Substitutions in a minibinder against a Brenneria PIN domain nuclease

The target was a PIN domain nuclease from Brenneria, possibly one domain of the protein.

Target sequence: MMYLLDTNIFLFLAYSSEHLTEEEKNIIQDAENELYFSAASIWEVAIKYALNKPDFNINPDALRKGLFDNGFKELAVKGEHSLNLLNFPESLSKDPFNRMLIAQANYENLSLLRRIIK

Starting minibinder: NLLFKKIKEKYGKELREIFESYKYLSEKEVVEKVKKLVKEMIKEFPGVSKDDVLQAYREVVESELSGEGIYGLMAYSVIRQLRKQ

In silico complex, binder last:
């Protein structure tokens, strides 16, 4: 009932929710679920925004405000989350932001809602 | 989907207008206006379950507002709030 949303999932929810799967939509719209986003995901969005790529113009400050205003909770990044990375192999994901989310969800006992790749 | 088509035809432009008012209204004000409109939809289709109306509403918003601002967060917030009632 407590979910940490992967960066891509809450970006889809915010801007392209038709791209969510029905399972993802059902989890997000269930009033009994508590929804979290990580400060690490905001960092990822800020990095991509600062690169000024033509296909990525999502303002991270506006996104973070919208998440708070719509009932999401922010999960801060702690040293314990960083150390918990040592319990997960790099082969789990090549993306360091996704690896941090896995470590955070495991440490905080949250269910990670993410796309399964490969 | 007949319900989707009926809701889109009758309410689609008004939904778009309300969500676009986020430019000058607070999130709370927009969500409250959308909730009132969705409650009207539920009353309009008394033989249809609340959840089926909410699903059609979601699909209409996704059709009207795809790729435009952060309206999806508010749209799903409306569904969560109405399911608590």
């Amino acid at each position: 009932m407590m979910y940490l949303l992967d960066t891509n999932i809450f970006l889809f929810l915010a801007y392209s929710s038709e791209h969510l799967t029905e399972e993802e939509k059902n989890i997000i719209q269930d009033a009994e679920n508590e929804l979290y986003f990580s400060a690490a995901s905001i960092w990822e969005v800020a990095i991509k925004y600062a690169l000024n790529k033509p296909d990525f113009n999502i303002n991270p400050d506006a996104l973070r405000k919208g998440l708070f205003d719509n009932g999401f909770k922010e999960l801060a990044v702690k040293g314990e989350h960083s150390l918990n990375l040592l319990n997960f192999p790099e082969s789990l994901s090549k993306d360091p932001f996704n690896r941090m989310l896995i470590a955070q969800a495991n440490y905080e006992n949250l269910s990670l809602l993410r796309r399964i790749i490969k | 989907n007949l319900l989707f088509k009926k809701i889109k035809e009758k309410y689609g432009k008004e939904l778009r207008e309300i969500f676009e008012s986020y430019k000058y209204l607070s999130e709370k004000e927009v969500v409250e206006k959308v909730k009132k409109l969705v409650k009207e939809m539920i009353k309009e289709f008394p033989g249809v379950s609340k959840d089926d109306v909410l699903q059609a509403y979601r699909e209409v918003v996704e059709s009207e507002l795809s790729g435009e601002g952060i309206y999806g967060l508010m749209a799903y917030s409306v569904i969560r709030q109405l399911r608590k009632q």

All structures and outcomes here came from computational predictions of the interface, and none was measured.

1. Bottom line on Arg58Glu: far poorer predicted binding than the starting design. Arg58, on binder helix 3, had formed a salt bridge with target Glu22, hydrogen-bonded to Gln29 and lain against Lys25 despite their shared charge. With glutamate, the binder could not be placed reliably. Facing Glu22 with another acid probably turned attraction into repulsion. The starting sequence remained the working design.

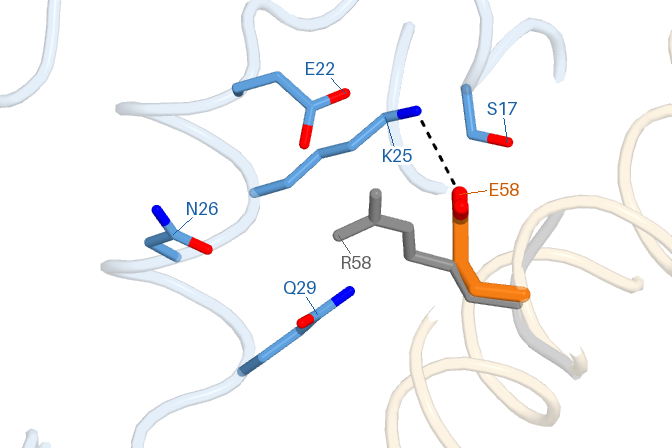
Arg58Glu near target Glu22, Lys25 and Gln29, with the old side chain gray, the new one orange and target residues blue. In every panel, a dashed line is a polar contact in that particular model; the text counts only contacts that most of the models share.

2. Under the Glu14Lys/Ile70Leu/Gln85Glu variant, interaction with the target was predicted to be favoured. In a binder loop, Ile70 had touched target Ala14 and Tyr15, while leucine kept only Tyr15. Binder positions 14, in helix 1, and 85, at the chain's end, had no consistent target contact before or after. The contacts did not explain the gain, and no substitution could be credited alone. All three entered the working design.

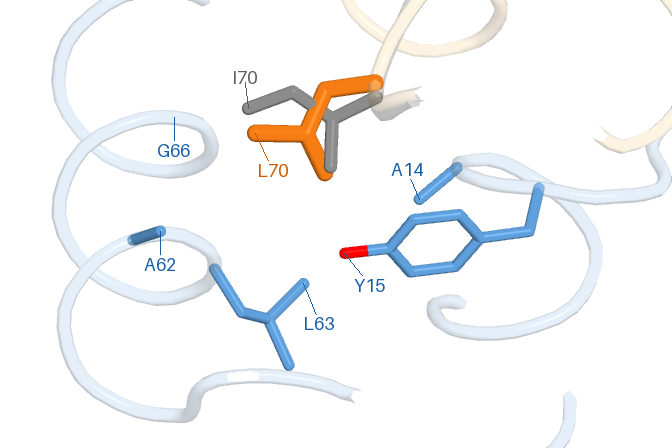
Ile70Leu beside target Ala14, Tyr15 and Leu63.

3. Honestly, the Tyr76Trp mutant looked like a big step backward in the predictions. Tyr76, on binder helix 4, had rested against target Leu13, Lys25, Ile28 and Gln29. Tryptophan kept those neighbours and added Ser17, while binder Leu70 reached target Ala62. The added contacts did not account for the loss, though the larger ring may have fitted this site poorly. Tyrosine stayed.

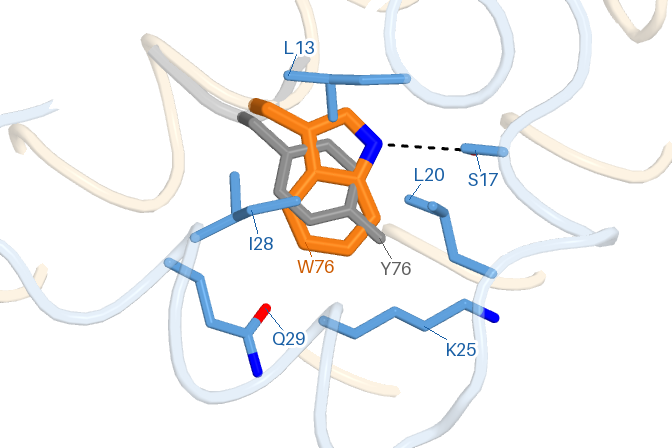
Tyr76Trp among target Leu13, Ser17, Lys25, Ile28 and Gln29.

4. With Arg58Lys/Ser66Ala/Leu73Met included, the binder was expected to fall far short of the working design. No dependable binding mode emerged. Lysine kept the charge at 58 but lacked arginine's broad hydrogen-bonding tip, and alanine removed the hydroxyl of loop residue Ser66, which had bonded to target Glu18. On helix 4, flexible methionine replaced a leucine seated against target Leu13, Ala14, Gly66, Leu67 and Asn70. Any of these could have hurt.

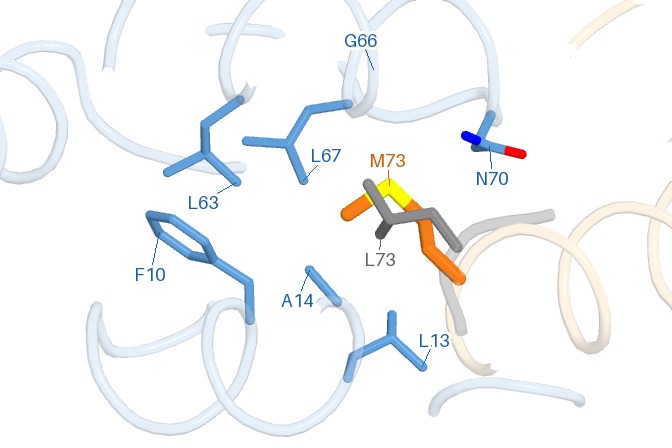
Leu73Met near target Leu13, Ala14, Leu67 and Asn70.

5. Bottom line on Gln55Asn/Arg58Met/Ile79Glu: much poorer computed binding, with no trustworthy placement. All three original residues had met target Gln29, with Gln55 and Arg58 hydrogen-bonding from helix 3 and Ile79 leaning in from helix 4. A shorter amide, a lost salt bridge to target Glu22 and an acid in place of a hydrophobe plausibly disrupted that patch together. The candidate was dropped.

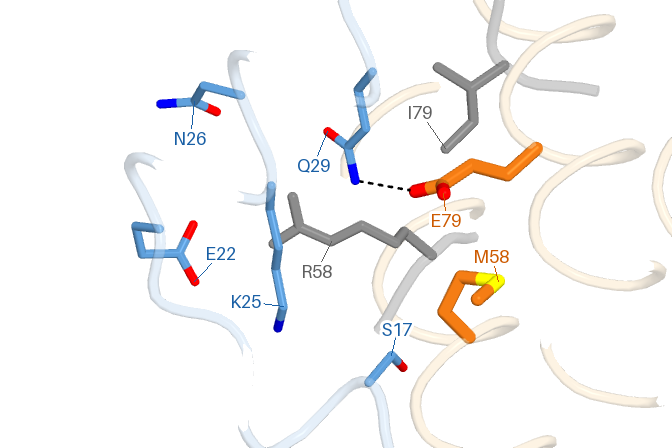
Arg58Met/Ile79Glu around target Glu22, Lys25 and Gln29.

6. Under the Leu73Thr variant, the modelled interaction was disfavoured. Threonine on helix 4 still touched target Leu13, Ala14 and Asn70, and even added a hydrogen bond to Asn70, but it no longer reached Gly66 or Leu67. This suggested that filling the largely nonpolar patch was worth more than a new polar bond. Leucine stayed.

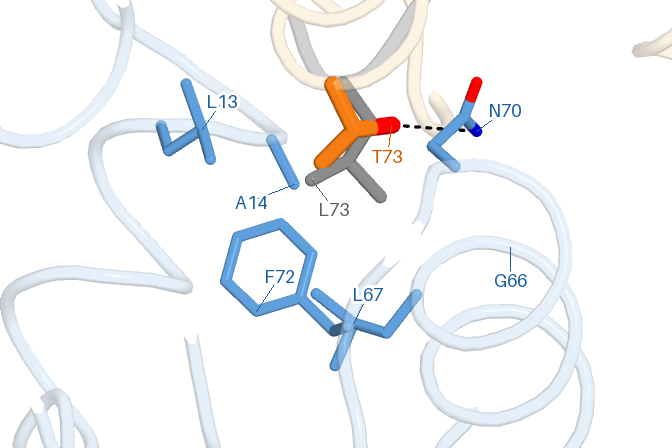
Leu73Thr with target Leu13, Ala14, Gly66, Leu67 and Asn70.

7. Honestly, the Glu27Ser mutant looked like an improvement in predicted binding. Glu27, on binder helix 2, had hydrogen-bonded to target Asn70 while holding its negative charge near target Asp69. Serine kept a bond to Asn70 and settled against Asp69. The likely benefit was removing repulsion without giving up the polar contact, and Ser27 joined the working design.

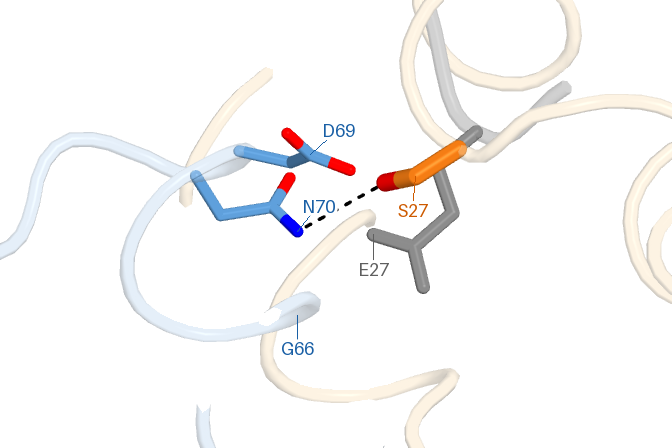
Glu27Ser opposite target Gly66, Asp69 and Asn70.

8. With Phe19Tyr included, the binder was predicted to track the working design closely. Neither ring at this helix 1 position made lasting contact with the target. Elsewhere, binder Leu73 gained a backbone hydrogen bond with target Leu13, and binder Arg80 reached target Ala31. Meanwhile binder Arg58 lost its bridge to target Glu22 and its packing against Lys25, and binder Leu70 left target Leu63. These shifts may have cancelled out, and the candidate was not adopted.

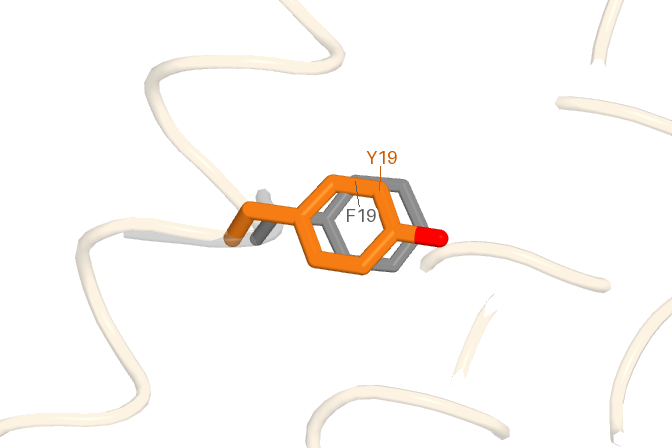
Phe19Tyr, with no target residue near enough to draw.

9. Bottom line on Arg80Ser: far weaker predicted binding. From helix 4, Arg80 had hydrogen-bonded to the backbone of target Ile28, Asp30 and Asn33 and lain along Gln29 and Leu35. Serine only grazed target Gln29 and Ala31. Arginine can donate to several backbone carbonyls at once from the end of a long chain, and serine was presumably too short to take over. Arg80 was retained.

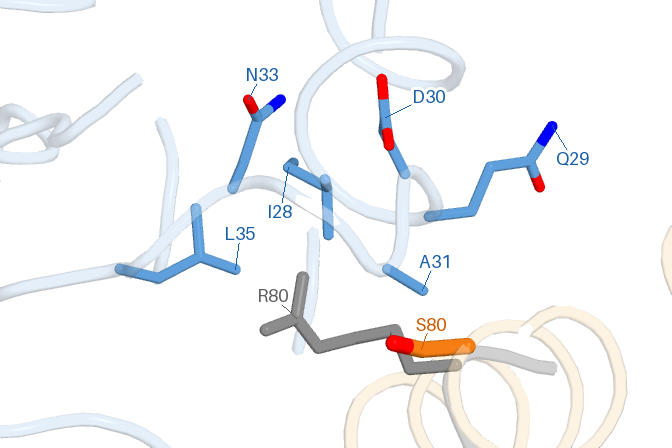
Arg80Ser beside target Ile28, Gln29, Asp30, Asn33 and Leu35.

10. Under the Glu62Met/Leu70Val/Leu73Asp variant, binding was computed to be strongly disfavoured, and the binder's position became uncertain. Glu62, on helix 3, had made a salt bridge to target Lys25 and a hydrogen bond to Ser17, which methionine was ill equipped to replace. Valine shortened the loop side chain that had touched target Tyr15 and Leu63. Aspartate put a charge where leucine had met target Leu13 and Leu67, probably a costly move, although its share could not be separated.

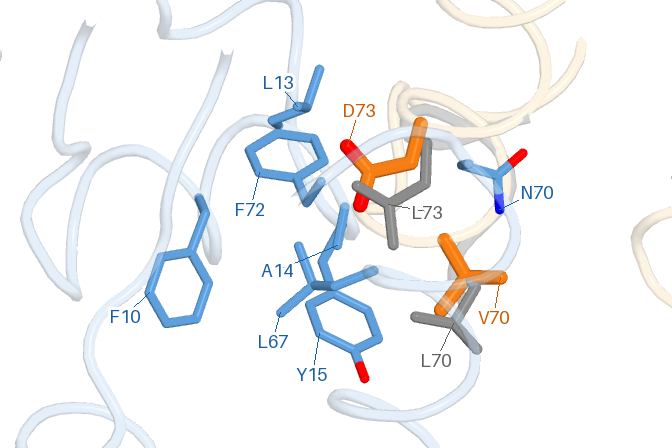
Leu73Asp/Leu70Val laid onto the earlier design's pose, near target Leu13, Tyr15 and Leu67.

11. Honestly, the Arg58Trp/Gly69Trp/Tyr76His mutant looked like a major step backward as modelled. Binder Trp58 lay against target Ser17 and Lys25 but gave up the Glu22 salt bridge. In the loop, Trp69 reached target Tyr15, Ala62 and Leu63, while its neighbour Leu70 lost Tyr15. Binder His76 gained a hydrogen bond to target Gln29 and lost Lys25. The new aromatic contacts apparently failed to repay what was lost, and none of the substitutions was kept.

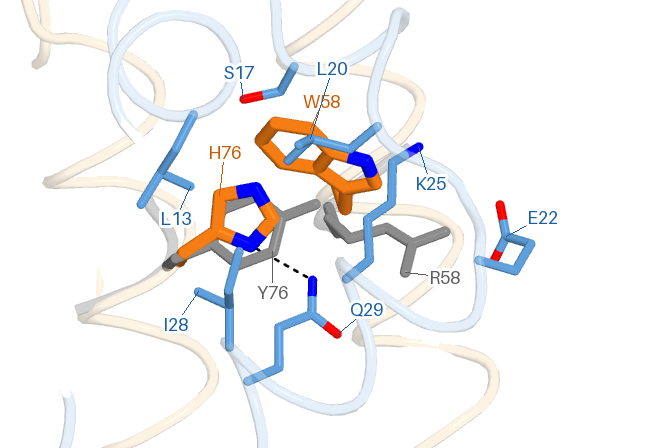
Tyr76His/Arg58Trp with target Ser17, Glu22, Lys25 and Gln29.

12. As long as Leu70Val/Met74Ile/Arg83Glu was included, the binder was expected to underperform the working design badly. Loop residue Val70 kept target Tyr15 but lost Leu63, and position 74 on helix 4 merely brushed target Asn70 either way. Farther along that helix, Glu83 lost arginine's hydrogen bond to the backbone of target Gln29, although binder Arg80 picked up target Ala31. A carboxylate cannot donate to a carbonyl, making Arg83Glu a reasonable but unproven suspect.

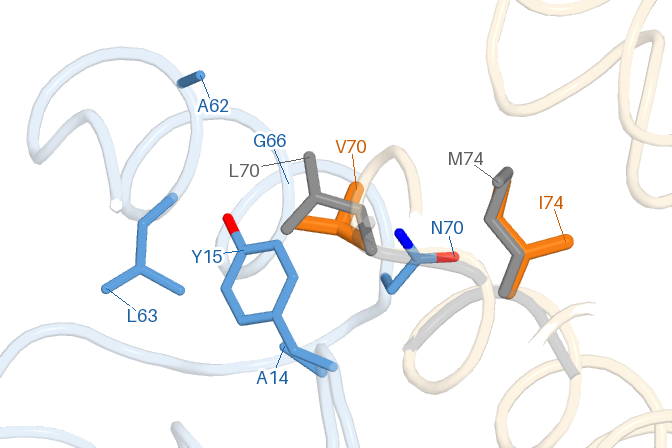
Leu70Val/Met74Ile near target Tyr15, Leu63 and Asn70.

13. Bottom line on Lys6Glu/Phe19Tyr/Glu68Val: improved predicted binding. Binder positions 6 and 19, on helix 1, had no persistent target contact, and loop position 68 lost its faint touch on target Tyr15. Nearby, binder Tyr71 gained contacts with target Tyr15 and Ser16 and a hydrogen bond to the Ser17 backbone. In exchange, binder Gly67 lost its backbone bond to target Tyr15, and binder Ser27 and Leu70 stopped packing against target Asp69 and Leu63, respectively. The loop may have resettled to bring Tyr71 in, but only Phe19Tyr had been tried alone, with little effect. All three were carried forward.

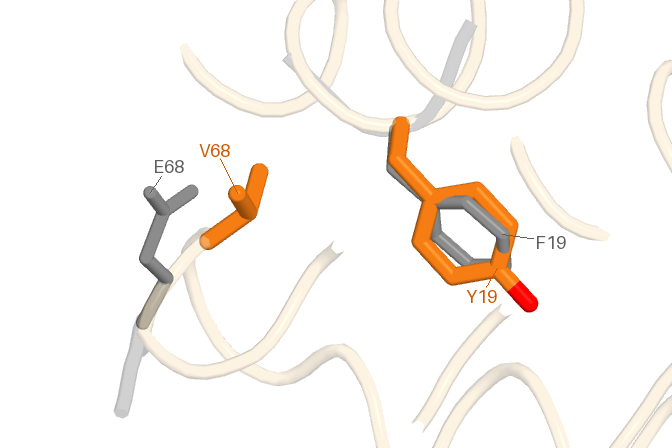
Glu68Val/Phe19Tyr, with no target residue close enough to show.

14. Under the Arg58Phe/Tyr76Arg/Arg83Phe variant, the predicted interaction was heavily disfavoured, with no convincing complex. Phenylalanine could supply neither Arg58's salt bridge to target Glu22 nor Arg83's bond to the target Gln29 backbone. Arginine at 76 also brought positive charge to a site bordered by target Leu13, Ile28 and Lys25. The chemistry seemed mismatched at each position, and the working design stood.

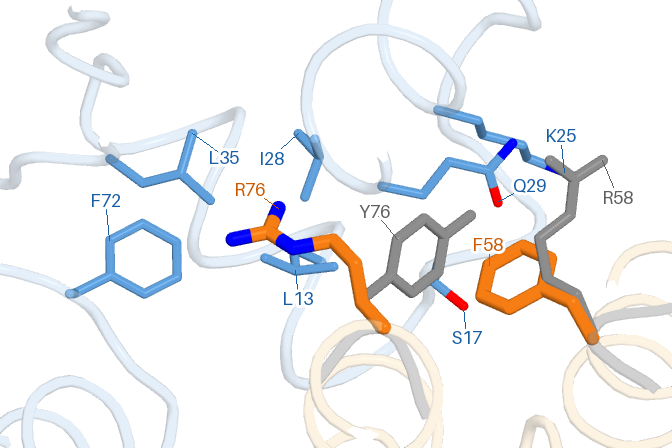
Tyr76Arg/Arg58Phe laid onto the earlier design's pose, with target Leu13, Lys25, Ile28 and Gln29.

15. Honestly, the Val31Leu/Arg58Tyr/Tyr76Ala mutant looked like a large computed setback. Binder Tyr58 hydrogen-bonded to target Ser17 and still touched Lys25, but lacked the Glu22 bridge. Binder Ala76 scarcely reached target Leu13 and Ile28, probably leaving the ring's space unfilled. On helix 2, position 31 lost its faint contact with target Asn70, and Ser27 lost its hydrogen bond to the same residue. New bonds from binder Glu62 and Tyr71 to the target backbone did not rescue the candidate.

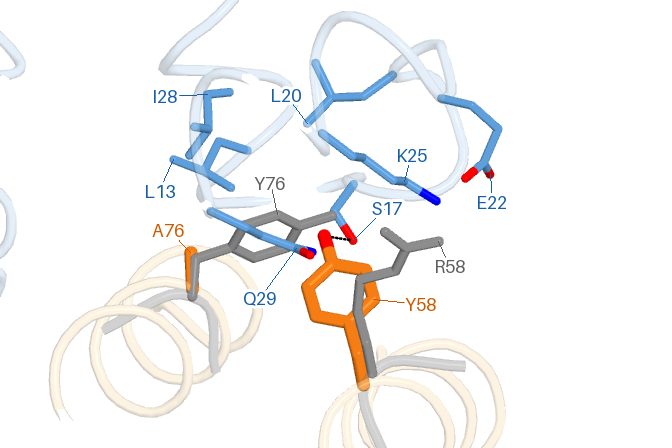
Arg58Tyr/Tyr76Ala among target Leu13, Ser17, Glu22, Lys25 and Ile28.

16. With Arg58Ser/Ser77Ala/Arg80Gln included, the binder was predicted to trail the working design by a wide margin and could not be docked with confidence. Serine removed the charge that had paired with target Glu22, and alanine took away a helix 4 hydroxyl at a position touching target Asn70. Glutamine offered less reach and fewer donors than Arg80 for the target backbone. Single substitutions at 58 and 80 had each been costly, so losing both arginines was the likeliest explanation.

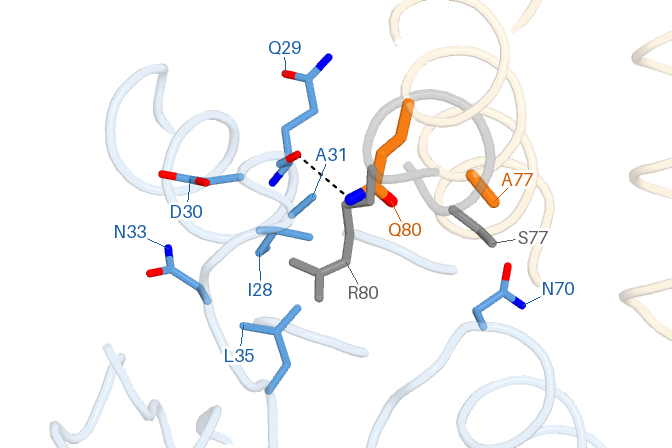
Arg80Gln/Ser77Ala near target Ile28, Asp30, Asn33 and Asn70.

17. Bottom line on Glu62Gln/Gly72Val/Ser77Pro: much poorer modelled binding, without a reliable bound arrangement. Glutamine neutralised the binder's partner for target Lys25. On helix 4, valine added bulk where glycine had skimmed target Leu13, Ala14 and Ser17, and proline removed a backbone hydrogen-bond donor opposite target Asn70. Lost charge pairing, crowding and a distorted helix were all plausible causes.

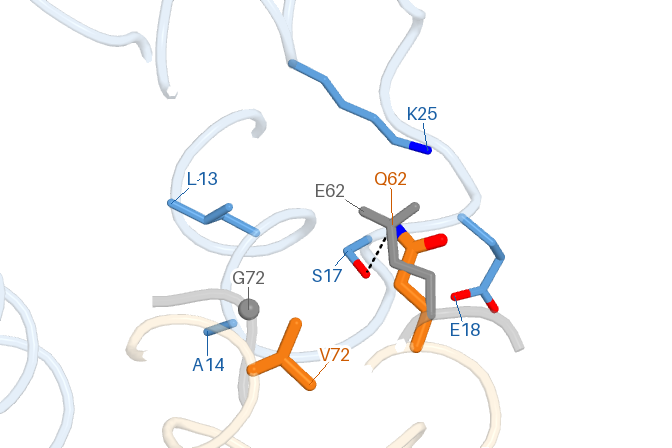
Glu62Gln/Gly72Val beside target Ala14, Ser17, Glu18 and Lys25.

18. Under the Leu70Ile/Tyr76Asp/Arg80Phe variant, interaction was predicted to be sharply disfavoured, and no credible placement was found. Isoleucine restored the original loop residue beside target Tyr15. The helix 4 substitutions seemed more serious: aspartate offered a short, charged side chain to target Leu13 and Ile28, and phenylalanine could not reproduce Arg80's bonds to the target backbone. None was kept.

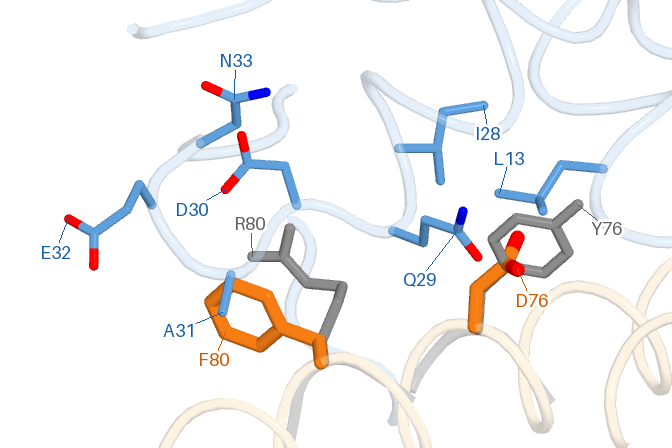
Tyr76Asp/Arg80Phe laid onto the earlier design's pose, near target Leu13, Ile28, Asp30 and Asn33.

The best design overall was candidate 13, which carried Lys6Glu/Glu14Lys/Phe19Tyr/Glu27Ser/Glu68Val/Ile70Leu/Gln85Glu. Its predicted binding was far better than the starting design's, and its interface was modelled with confidence.

Final sequence: NLLFKEIKEKYGKKLREIYESYKYLSSKEVVEKVKKLVKEMIKEFPGVSKDDVLQAYREVVESELSGVGLYGLMAYSVIRQLRKE

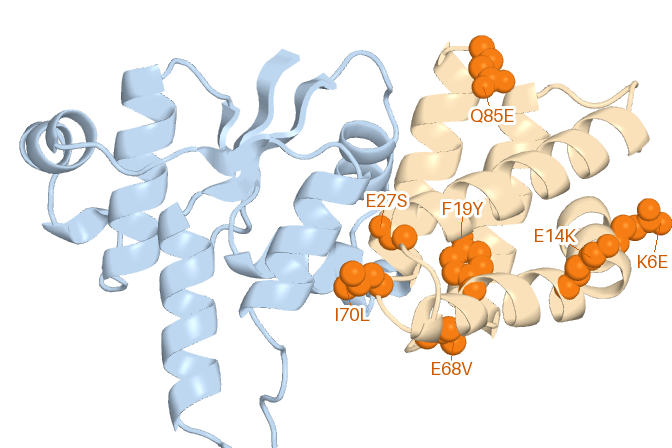
The whole final complex, with the target pale blue, the binder pale orange and side chains that differ from the start as orange spheres.

Against this target, the predictions favoured a binder anchored by helix 4. That meant leucine at 73 for the nonpolar patch around target Leu13, Ala14 and Leu67, tyrosine at 76 against target Leu13, Lys25, Ile28 and Gln29, and arginine at 80 for the backbone of target Ile28, Asp30 and Asn33. On helix 3, they favoured arginine at 58 opposite target Glu22. Evidence for binder Glu62, paired with target Lys25, and binder Arg83, bonded to target Gln29, came only from combined substitutions.

Around that core, the predictions preferred a small, neutral hydrogen-bonding residue at binder position 27, beside target Asp69 and Asn70, and the best design had Leu70 and Tyr71 against target Tyr15. They argued against acids facing target Glu22 or Asp69, shortening binder Leu73 or Arg80, and enlarging Tyr76. Every candidate that replaced Arg58 or Tyr76 fared far worse, even when it added contacts, whereas the predicted gains came from keeping the core and adjusting residues outside it.